# Side-chain edits in a minibinder against Nectin-4

The target was the Ig-like V-type domain of Nectin-4, a cell adhesion protein, from Xenopus tropicalis.

Target sequence: GVVHTEKSMTAVLGTDVTMPCYYQAEAGEKVAQVVWLKKGANGQNMEIALLNTEYGANIFGAYEGRIKEKAPLDPADGGIVLRNAVQPDEGTYLCRVNTFPAGNFDAELELK

Starting binder, a helical design of 85 residues: PPGETEEERERRIMLEQGRRAVERNREQWRDLLADPDDELAIELRETLDEIQRHLDEGDLEGAEALVDKVVRLIIELYKEKRANQ

The predicted pose of the binder on its target:
């Protein structure tokens, strides 16, 4: 399938930013999880959120307490809200949908 | 193969995709799987092996039923690594 997001978004400091991630599944696909990653200054991708309908949202690192997932979680909609945007939040984010058996599907979002 | 219905072909393709997905999963989570003595890593490796066995037997549904367990183990391993840092 195909992952849809916003290619580029501008954040206002101190506001919440809605970061969409919608997966257009094909028949017979199981969405295992949605993974949000952020590209680090060294080019390394770092997992910031793991979303799964059975096990919930798991938010990591500097993003703990700052990310709000959709409630209830929807396997096709891994969109998140990043609360209280600050300058270090700028950068490239990746929404990766892990599916079985088809594999992984990605989309990039640039936050400025 | 000759005599294969469209449904049989789609199932064969899905099973092959599933086998490749297991291989990608081992590579994607290679660092989580690295410790031979970590109980969660052992369980994750065993679960991936079990998925592979289902796929080798043509049991797509049996393999699919274990996918959520793989997700749970990855989450637990990630939390474990964070707690140890």
């Amino acid at each position: 399938g195909v992952v849809h997001t916003e290619k580029s978004m501008t954040a206002v400091l101190g506001t919440d930013v809605t970061m969409p991630c919608y997966y257009q599944a094909e028949a017979g696909e199981k969405v295992a999880q949605v993974v949000w990653l952020k590209k680090g200054a060294n080019g390394q991708n770092m997992e910031i959120a793991l979303l799964n309908t059975e096990y919930g949202a798991n938010i990591f690192g500097a993003y703990e307490g700052r990310i709000k997932e959709k409630a209830p979680l929807d396997p096709a909609d891994g969109g998140i809200v990043l609360r209280n945007a600050v300058q270090p939040d700028e950068g490239t984010y990746l929404c990766r949908v892990n599916t079985f058996p088809a594999g992984n599907f990605d989309a990039e979002l640039e936050l400025k | 193969p000759p005599g294969e219905t469209e449904e049989e072909r789609e199932r064969r393709i899905m099973l092959e995709q599933g086998r490749r997905a297991v291989e990608r999963n081992r590579e994607q989570w290679r660092d989580l799987l690295a410790d031979p003595d970590d109980e969660l890593a052992i369980e994750l490796r065993e679960t991936l092996d079990e998925i592979q066995r289902h796929l080798d037997e043509g049991d797509l549904e049996g393999a699919e039923a274990l996918v959520d367990k793989v997700v749970r183990l990855i989450i637990e391993l990630y939390k474990e690594k964070r707690a140890n840092q």

The site covered a face of beta strands and the adjoining loops. It included the target's nonpolar and aromatic Leu50, Tyr55, Phe60, Phe100 and Pro101, among charged residues such as Lys30, Glu47, Glu54 and Glu64. All structures and outcomes below are computed predictions, plausible but untested by experiment.

## 1. I75T

The first mutant, I75T, left predicted binding about unchanged. In binder helix 3, Ile75 had rested against the target's Asn58, and the smaller, more polar threonine touched both Asn58 and Leu50. Elsewhere, a hydrogen bond to target Asn104 and a salt bridge to target Glu64 disappeared. The starting design was kept.

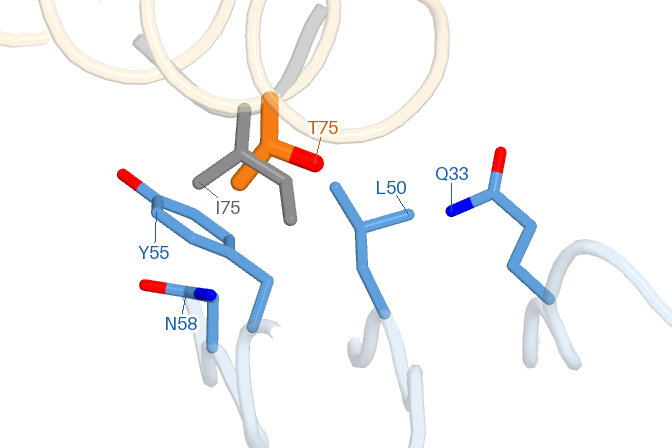
I75T, with the old side chain in gray, the new one in orange and target Gln33, Leu50, Tyr55 and Asn58 in blue. In every panel, a dashed line is a polar contact in that particular model; the text counts only contacts that most of the models share.

## 2. L55Q

Predicted affinity decreased with L55Q. Leu55, in binder helix 2, had only grazed the target's Phe100, and the mutant could not be placed reliably on the target. A polar amide may suit the surroundings of that ring, or the binder's own core, less well than leucine.

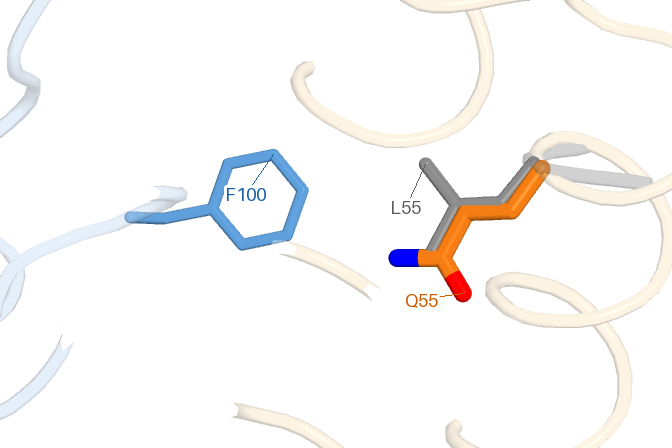
L55Q laid onto the earlier design's pose, beside target Phe100.

## 3. R72Y and I75A

Together, R72Y and I75A made little difference to predicted binding and were not kept. Binder Tyr72 lay against the target's Tyr55, as the arginine had, while Ala75 only brushed target Leu50 and Asn58. Both helix 3 positions seemed tolerant here, although opposing effects could have cancelled.

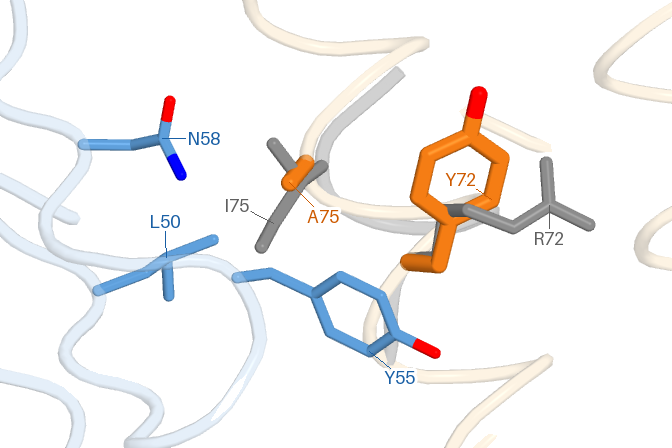
R72Y and I75A with target Leu50, Tyr55 and Asn58.

## 4. Y78M

Y78M greatly increased predicted affinity and became the best design so far. Tyr78, late in binder helix 3, had contacted the target's Glu47 and Phe60. Methionine kept Phe60 and exchanged Glu47 for Leu50, so a flexible, nonpolar chain probably fitted this hydrophobic patch better than a rigid phenol.

Other contacts shifted too. Binder Trp29 reached target Glu47, and binder Asp68 gained a backbone hydrogen bond with target Tyr55. Binder Arg82 gave up its salt bridge with target Glu64 and hydrogen-bonded to the backbone of Glu47.

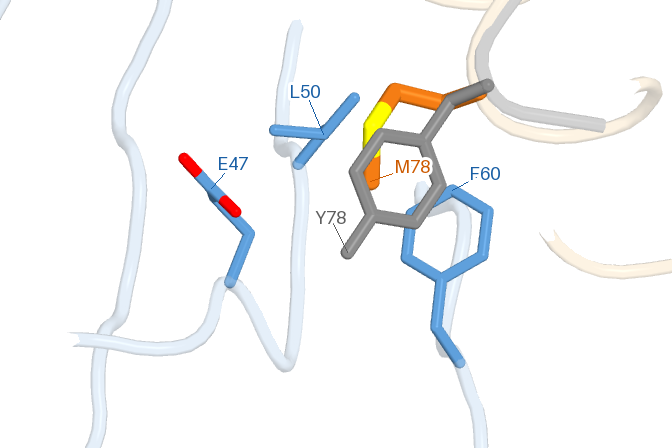
Y78M with target Glu47, Leu50 and Phe60.

## 5. Q17Y and L60F

Adding Q17Y and L60F to the Y78M design sharply reduced predicted binding. Binder Gln17 in helix 1 had met the target's Pro101 and Ala102, and binder Leu60 in helix 3 had met its Phe100. The mutant had no dependable binding mode. The larger rings may have crowded this part of the target, but neither edit was tested alone.

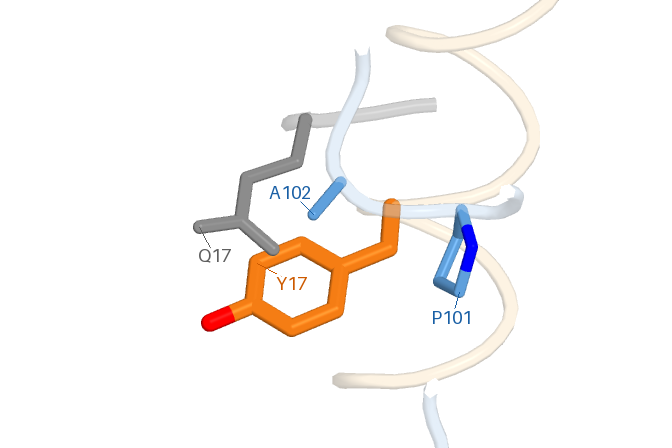
Q17Y with target Pro101 and Ala102.

## 6. D68F and R72M

The pair D68F and R72M caused a large decrease in predicted affinity. Binder Asp68 in helix 3, though near the like charge of target Glu54, had formed a salt bridge with target Lys30 and a backbone hydrogen bond with Tyr55. Both new side chains simply leaned on that tyrosine, and binder Glu64 and Val67 also lost touch with target Lys30. Nonpolar contact apparently could not replace the polar interactions, though each edit's share is unknown.

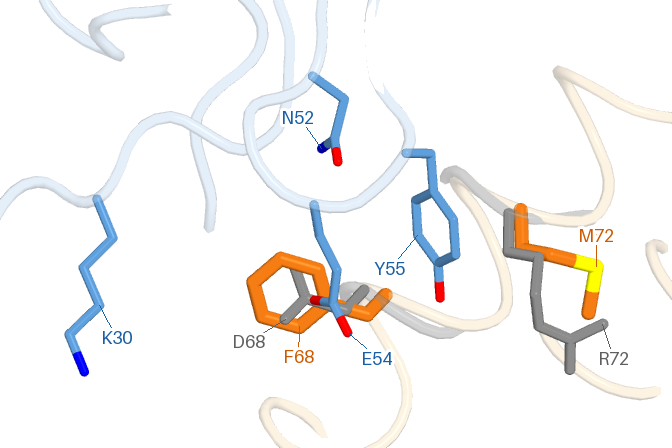
D68F and R72M with target Lys30, Asn52, Glu54 and Tyr55.

## 7. I75V

With I75V, predicted binding was strongly reduced. Binder Ile75 now sat against the target's Tyr55 and Asn58, whereas valine only skimmed Gln33, Leu50 and Asn58. A salt bridge from binder Arg82 to target Glu47 also went. Threonine and alanine had been tolerated alongside binder Tyr78, so size alone is no explanation. The reach of isoleucine may have mattered more once Met78 was present.

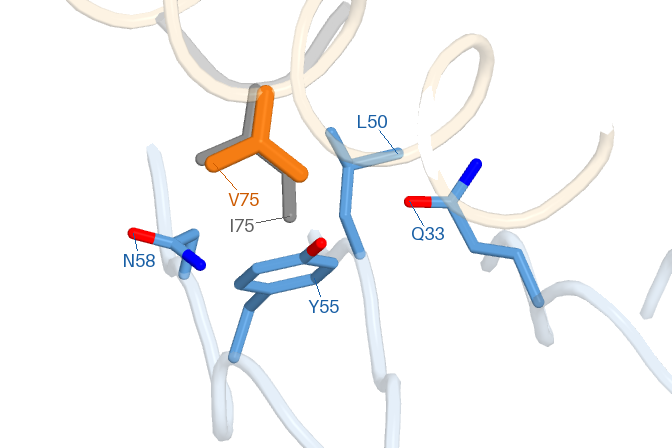
I75V with target Gln33, Leu50, Tyr55 and Asn58.

## 8. Q28N

Predicted affinity decreased steeply with Q28N. Gln28 in binder helix 1 had hydrogen-bonded to the target's Asn98 and Asn104. Asparagine, one methylene shorter, made only glancing contact with target Arg96 and Asn104, and binder Asp68 lost its backbone hydrogen bond with target Tyr55. In these surroundings, the shorter amide probably gave up its partners with nothing to compensate.

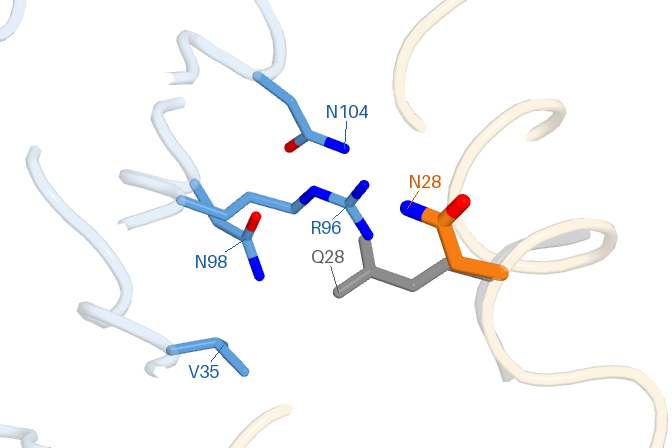
Q28N with target Val35, Arg96, Asn98 and Asn104.

## 9. M14Y

M14Y greatly reduced predicted binding. Both methionine and tyrosine at this position in binder helix 1 rested on the target's Pro101, so the contacts did not explain the loss.

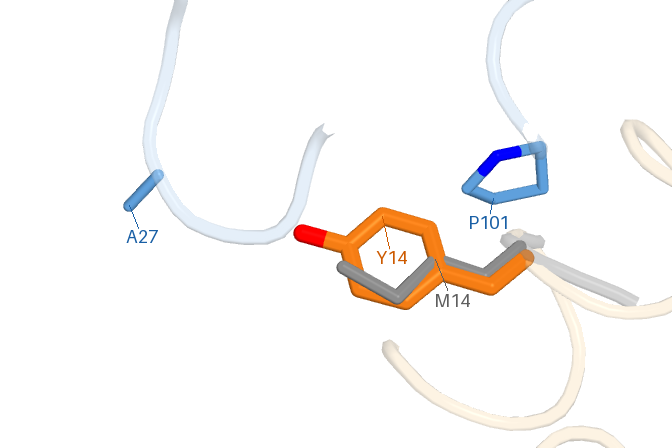
M14Y with target Ala27 and Pro101.

## 10. K79L

The K79L mutant showed decreased predicted affinity. Lys79 in binder helix 3 had hydrogen-bonded to the target's Asn58. Leucine, which has no side-chain donor, lay at the fringe of Asn58 and Phe60. Binder Arg82 also moved from target Glu47 to Glu64 and the backbone of Ile59. Either the missing bond or this rearrangement could account for the cost.

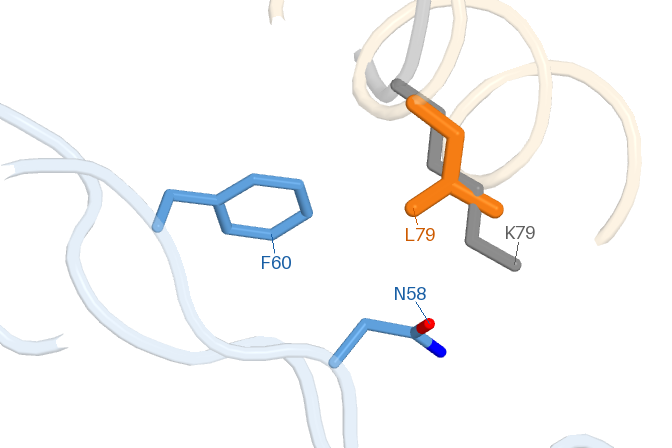
K79L with target Asn58 and Phe60.

## 11. W29N and L55Y

Combining W29N with L55Y reduced predicted binding by a wide margin. Binder Trp29 in helix 1 had contacted target Glu47, and binder Leu55 had lain against target Phe100. The mutant's position on the target was uncertain. Removing a broad indole in one place and adding a bulky ring in another could each have spoiled the fit.

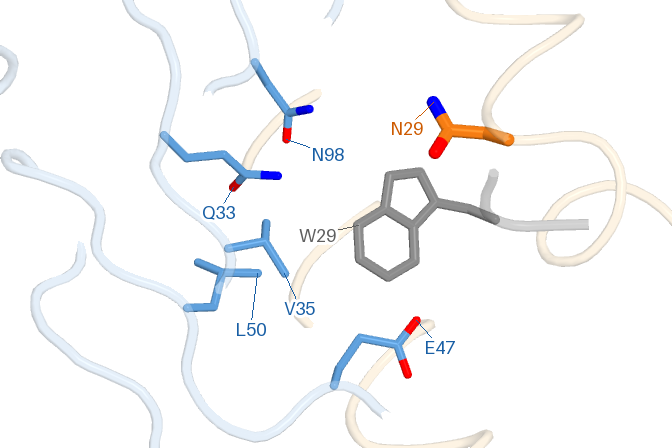
W29N with target Gln33, Val35, Glu47, Leu50 and Asn98.

## 12. R72D and R82V

R72D with R82V brought a large decrease in predicted affinity. Binder Arg72 had lain along target Tyr55. Binder Arg82 had touched target Phe60 and held Glu47 through a salt bridge and a hydrogen bond to its backbone. No trustworthy complex emerged for the mutant, so the loss could not be traced to either edit or to a particular contact.

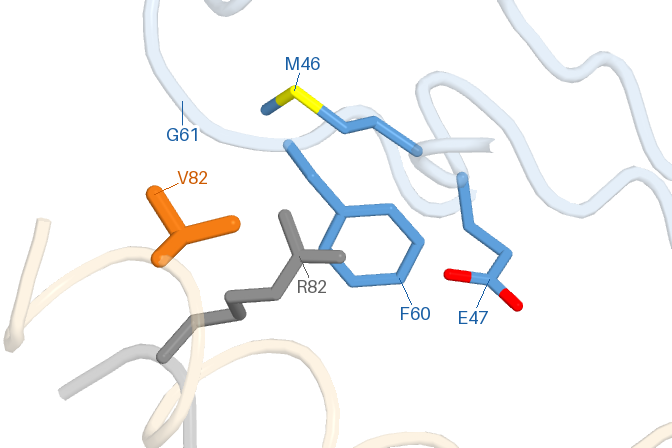
R82V with target Met46, Glu47, Phe60 and Gly61.

## 13. R82D

R82D improved predicted binding and joined Y78M in the best design so far. Near the end of binder helix 3, aspartate gave up the arginine's bonds to target Glu47, stayed against Phe60 and hydrogen-bonded to the backbone of Gly61. Binder Gly18 also gained a backbone-to-backbone hydrogen bond with target Pro101, and binder Trp29 reached target Leu50.

A short carboxylate is a good acceptor for a backbone NH. These gains seem to have outweighed both the lost salt bridge and the nearby negative charge of target Glu64.

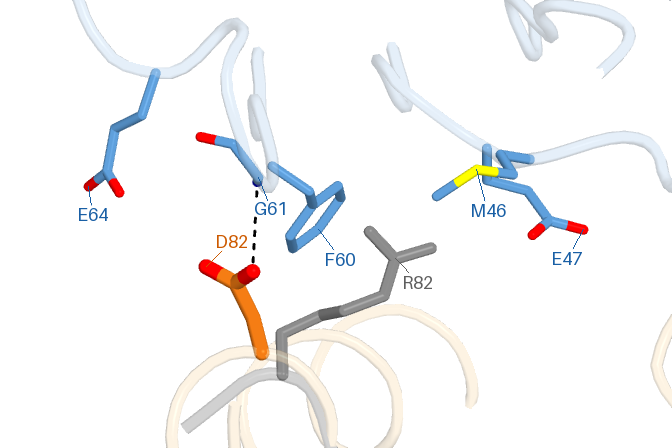
R82D with target Met46, Glu47, Phe60, Gly61 and Glu64.

## 14. K79P

After K79P, predicted affinity decreased drastically. Binder Lys79 by now made only marginal contact with the target's Asn58 and Phe60, yet the proline mutant found no convincing placement. Proline lacks the backbone NH that a helix needs, so distortion of helix 3 is the likely cause.

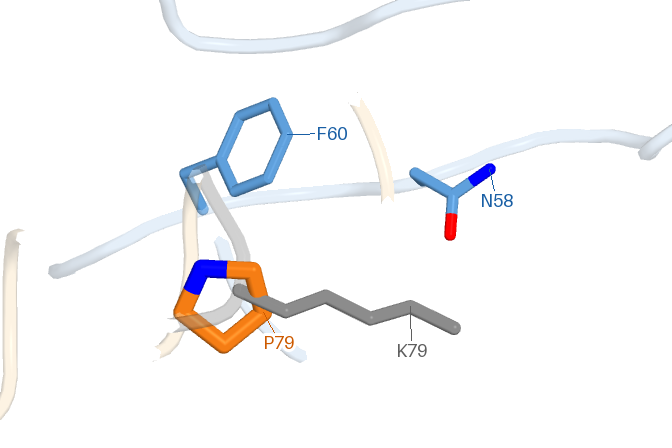
K79P with target Asn58 and Phe60.

## 15. R72V

Predicted binding was essentially unchanged by R72V, which was not carried forward. Valine touched the target's Tyr55 as arginine had, suggesting that binder position 72 needed neither length nor charge. The hydrogen bond from binder Gly18 to target Pro101 and contacts with target Gln33 and Asn58 disappeared without evident cost.

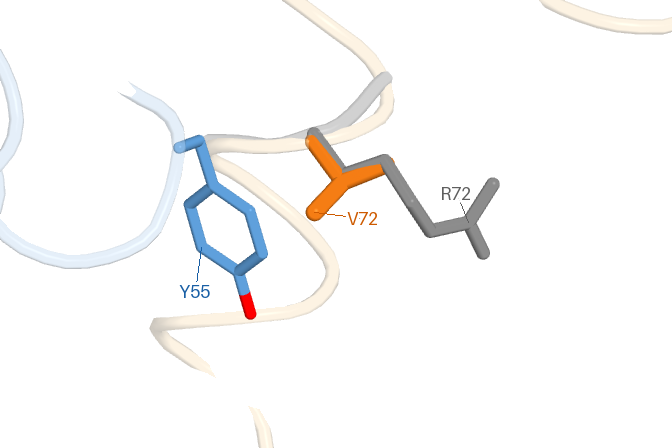
R72V with target Tyr55.

## 16. W29L

W29L left predicted binding much reduced. Binder Trp29 had spanned the target's Val35, Glu47 and Leu50, while leucine made no lasting contact with the target. Hydrogen bonds from helix 1 to target Pro101 and Asn98 were lost as well, and new helix 3 contacts with target Ala32 and Glu47 did not compensate. Hydrophobicity alone was apparently insufficient without the reach and flat surface of the indole.

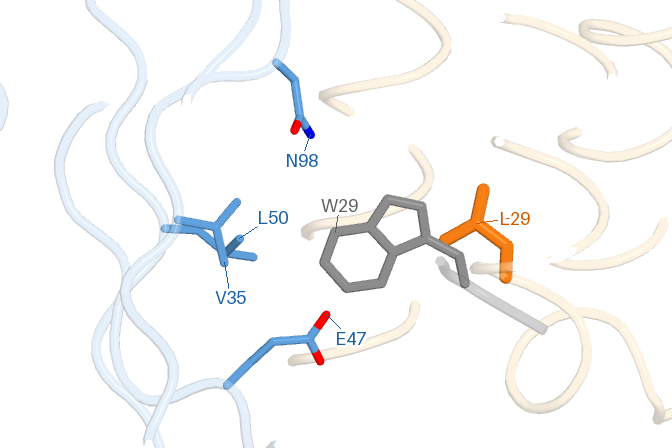
W29L with target Val35, Glu47, Leu50 and Asn98.

## 17. V67K

The edit V67K sharply decreased predicted affinity. Val67 in binder helix 3 had nestled against the target's Lys30 and Phe100, and the mutant gave no well-defined complex. A long, positively charged side chain was probably a poor fit in a snug spot beside another lysine.

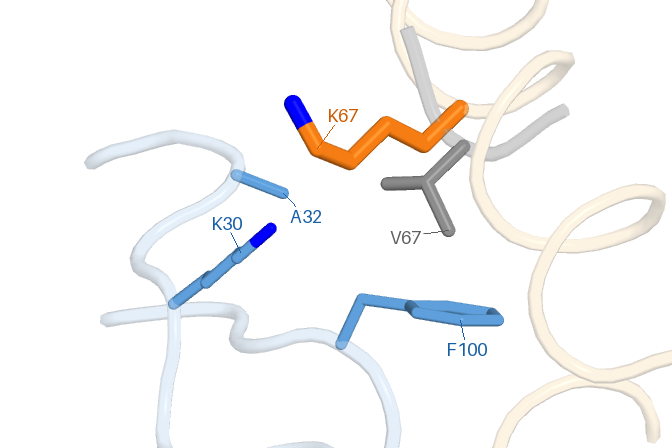
V67K with target Lys30, Ala32 and Phe100.

## 18. N25Q and Q28N

N25Q and Q28N together increased predicted affinity, and both entered the best design so far. In binder helix 1, Asn25 had made no consistent target contact, while the longer Gln25 just reached target Asn98 and Asn104. Binder Asn28 traded the glutamine's hydrogen bonds to those residues for light contact with target Glu47, Arg96 and Asn104.

Farther away, binder Ile51 met target Phe100 and binder Asp68 hydrogen-bonded to target Tyr55, while some contacts with target Lys30, Phe100 and Pro101 lapsed. Q28N alone had been very costly, so lengthening one amide may have offset shortening its neighbour a turn away. However, N25Q was never tested alone, and R82D had been added in between.

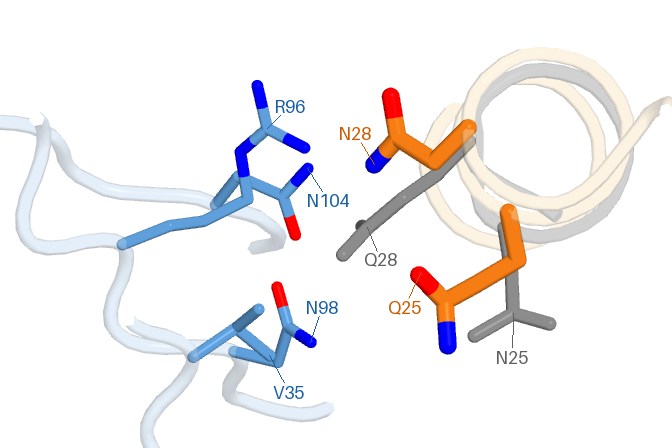
N25Q and Q28N with target Val35, Arg96, Asn98 and Asn104.

## 19. Q25E

Q25E reduced predicted binding. Like the glutamine, binder Glu25 lightly touched the target's Asn98 and Asn104, and it also grazed Gln33. Binder Trp29 lost its contact with target Leu50. That loss, or the cost of placing a charge at the interface without a salt bridge, may explain the result.

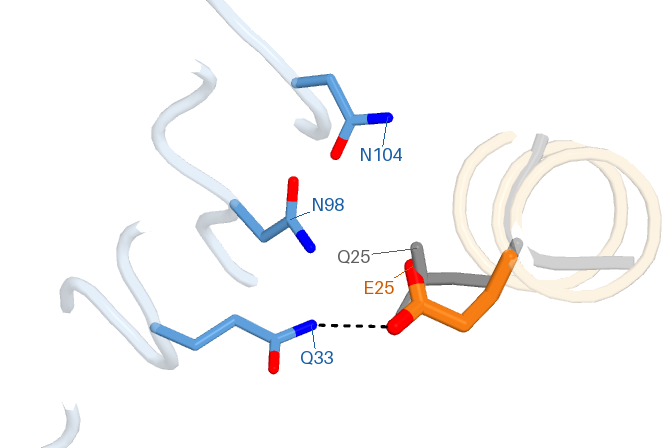
Q25E with target Gln33, Asn98 and Asn104.

## The best design and what this target wants

Mutant 18 was the best overall. It carried Y78M, R82D, N25Q and Q28N, its predicted binding was greatly improved over the start, and its interface was modelled with confidence.

Final sequence: PPGETEEERERRIMLEQGRRAVERQRENWRDLLADPDDELAIELRETLDEIQRHLDEGDLEGAEALVDKVVRLIIELMKEKDANQ

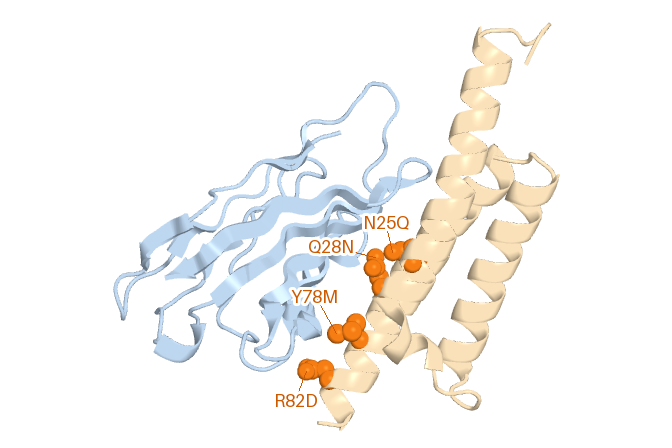
The final complex, with the target in pale blue, the binder in pale orange and side chains that differ from the start as orange spheres.

The predictions favored close, largely nonpolar coverage of the target's exposed rings. Binder Met14, Ile51, Leu55, Leu60, Ala63 and Val67 surrounded target Phe100 and Pro101, while binder Val71 and Ile75 covered target Tyr55. Target Leu50 and Phe60 were better served by methionine than tyrosine at binder position 78, and target Val35, Glu47 and Leu50 by a broad tryptophan at binder position 29.

Among the binder's polar residues, the predictions favored Asp82 facing the backbone of target Gly61, Asp68 beside target Tyr55 (changed only in a double edit), lysine over leucine at 79, and the neutral amides Gln25 and Asn28 as a pair. Binder position 72 was more permissive, accepting valine in place of arginine.

In the binder, they argued against tyrosine at 14, added rings at 17 and 60 together, glutamine at 55, lysine at 67, glutamate at 25 and proline at 79 in helix 3. They also disfavored shrinking Trp29, shortening Gln28 on its own, or trimming Ile75 once Met78 was in place.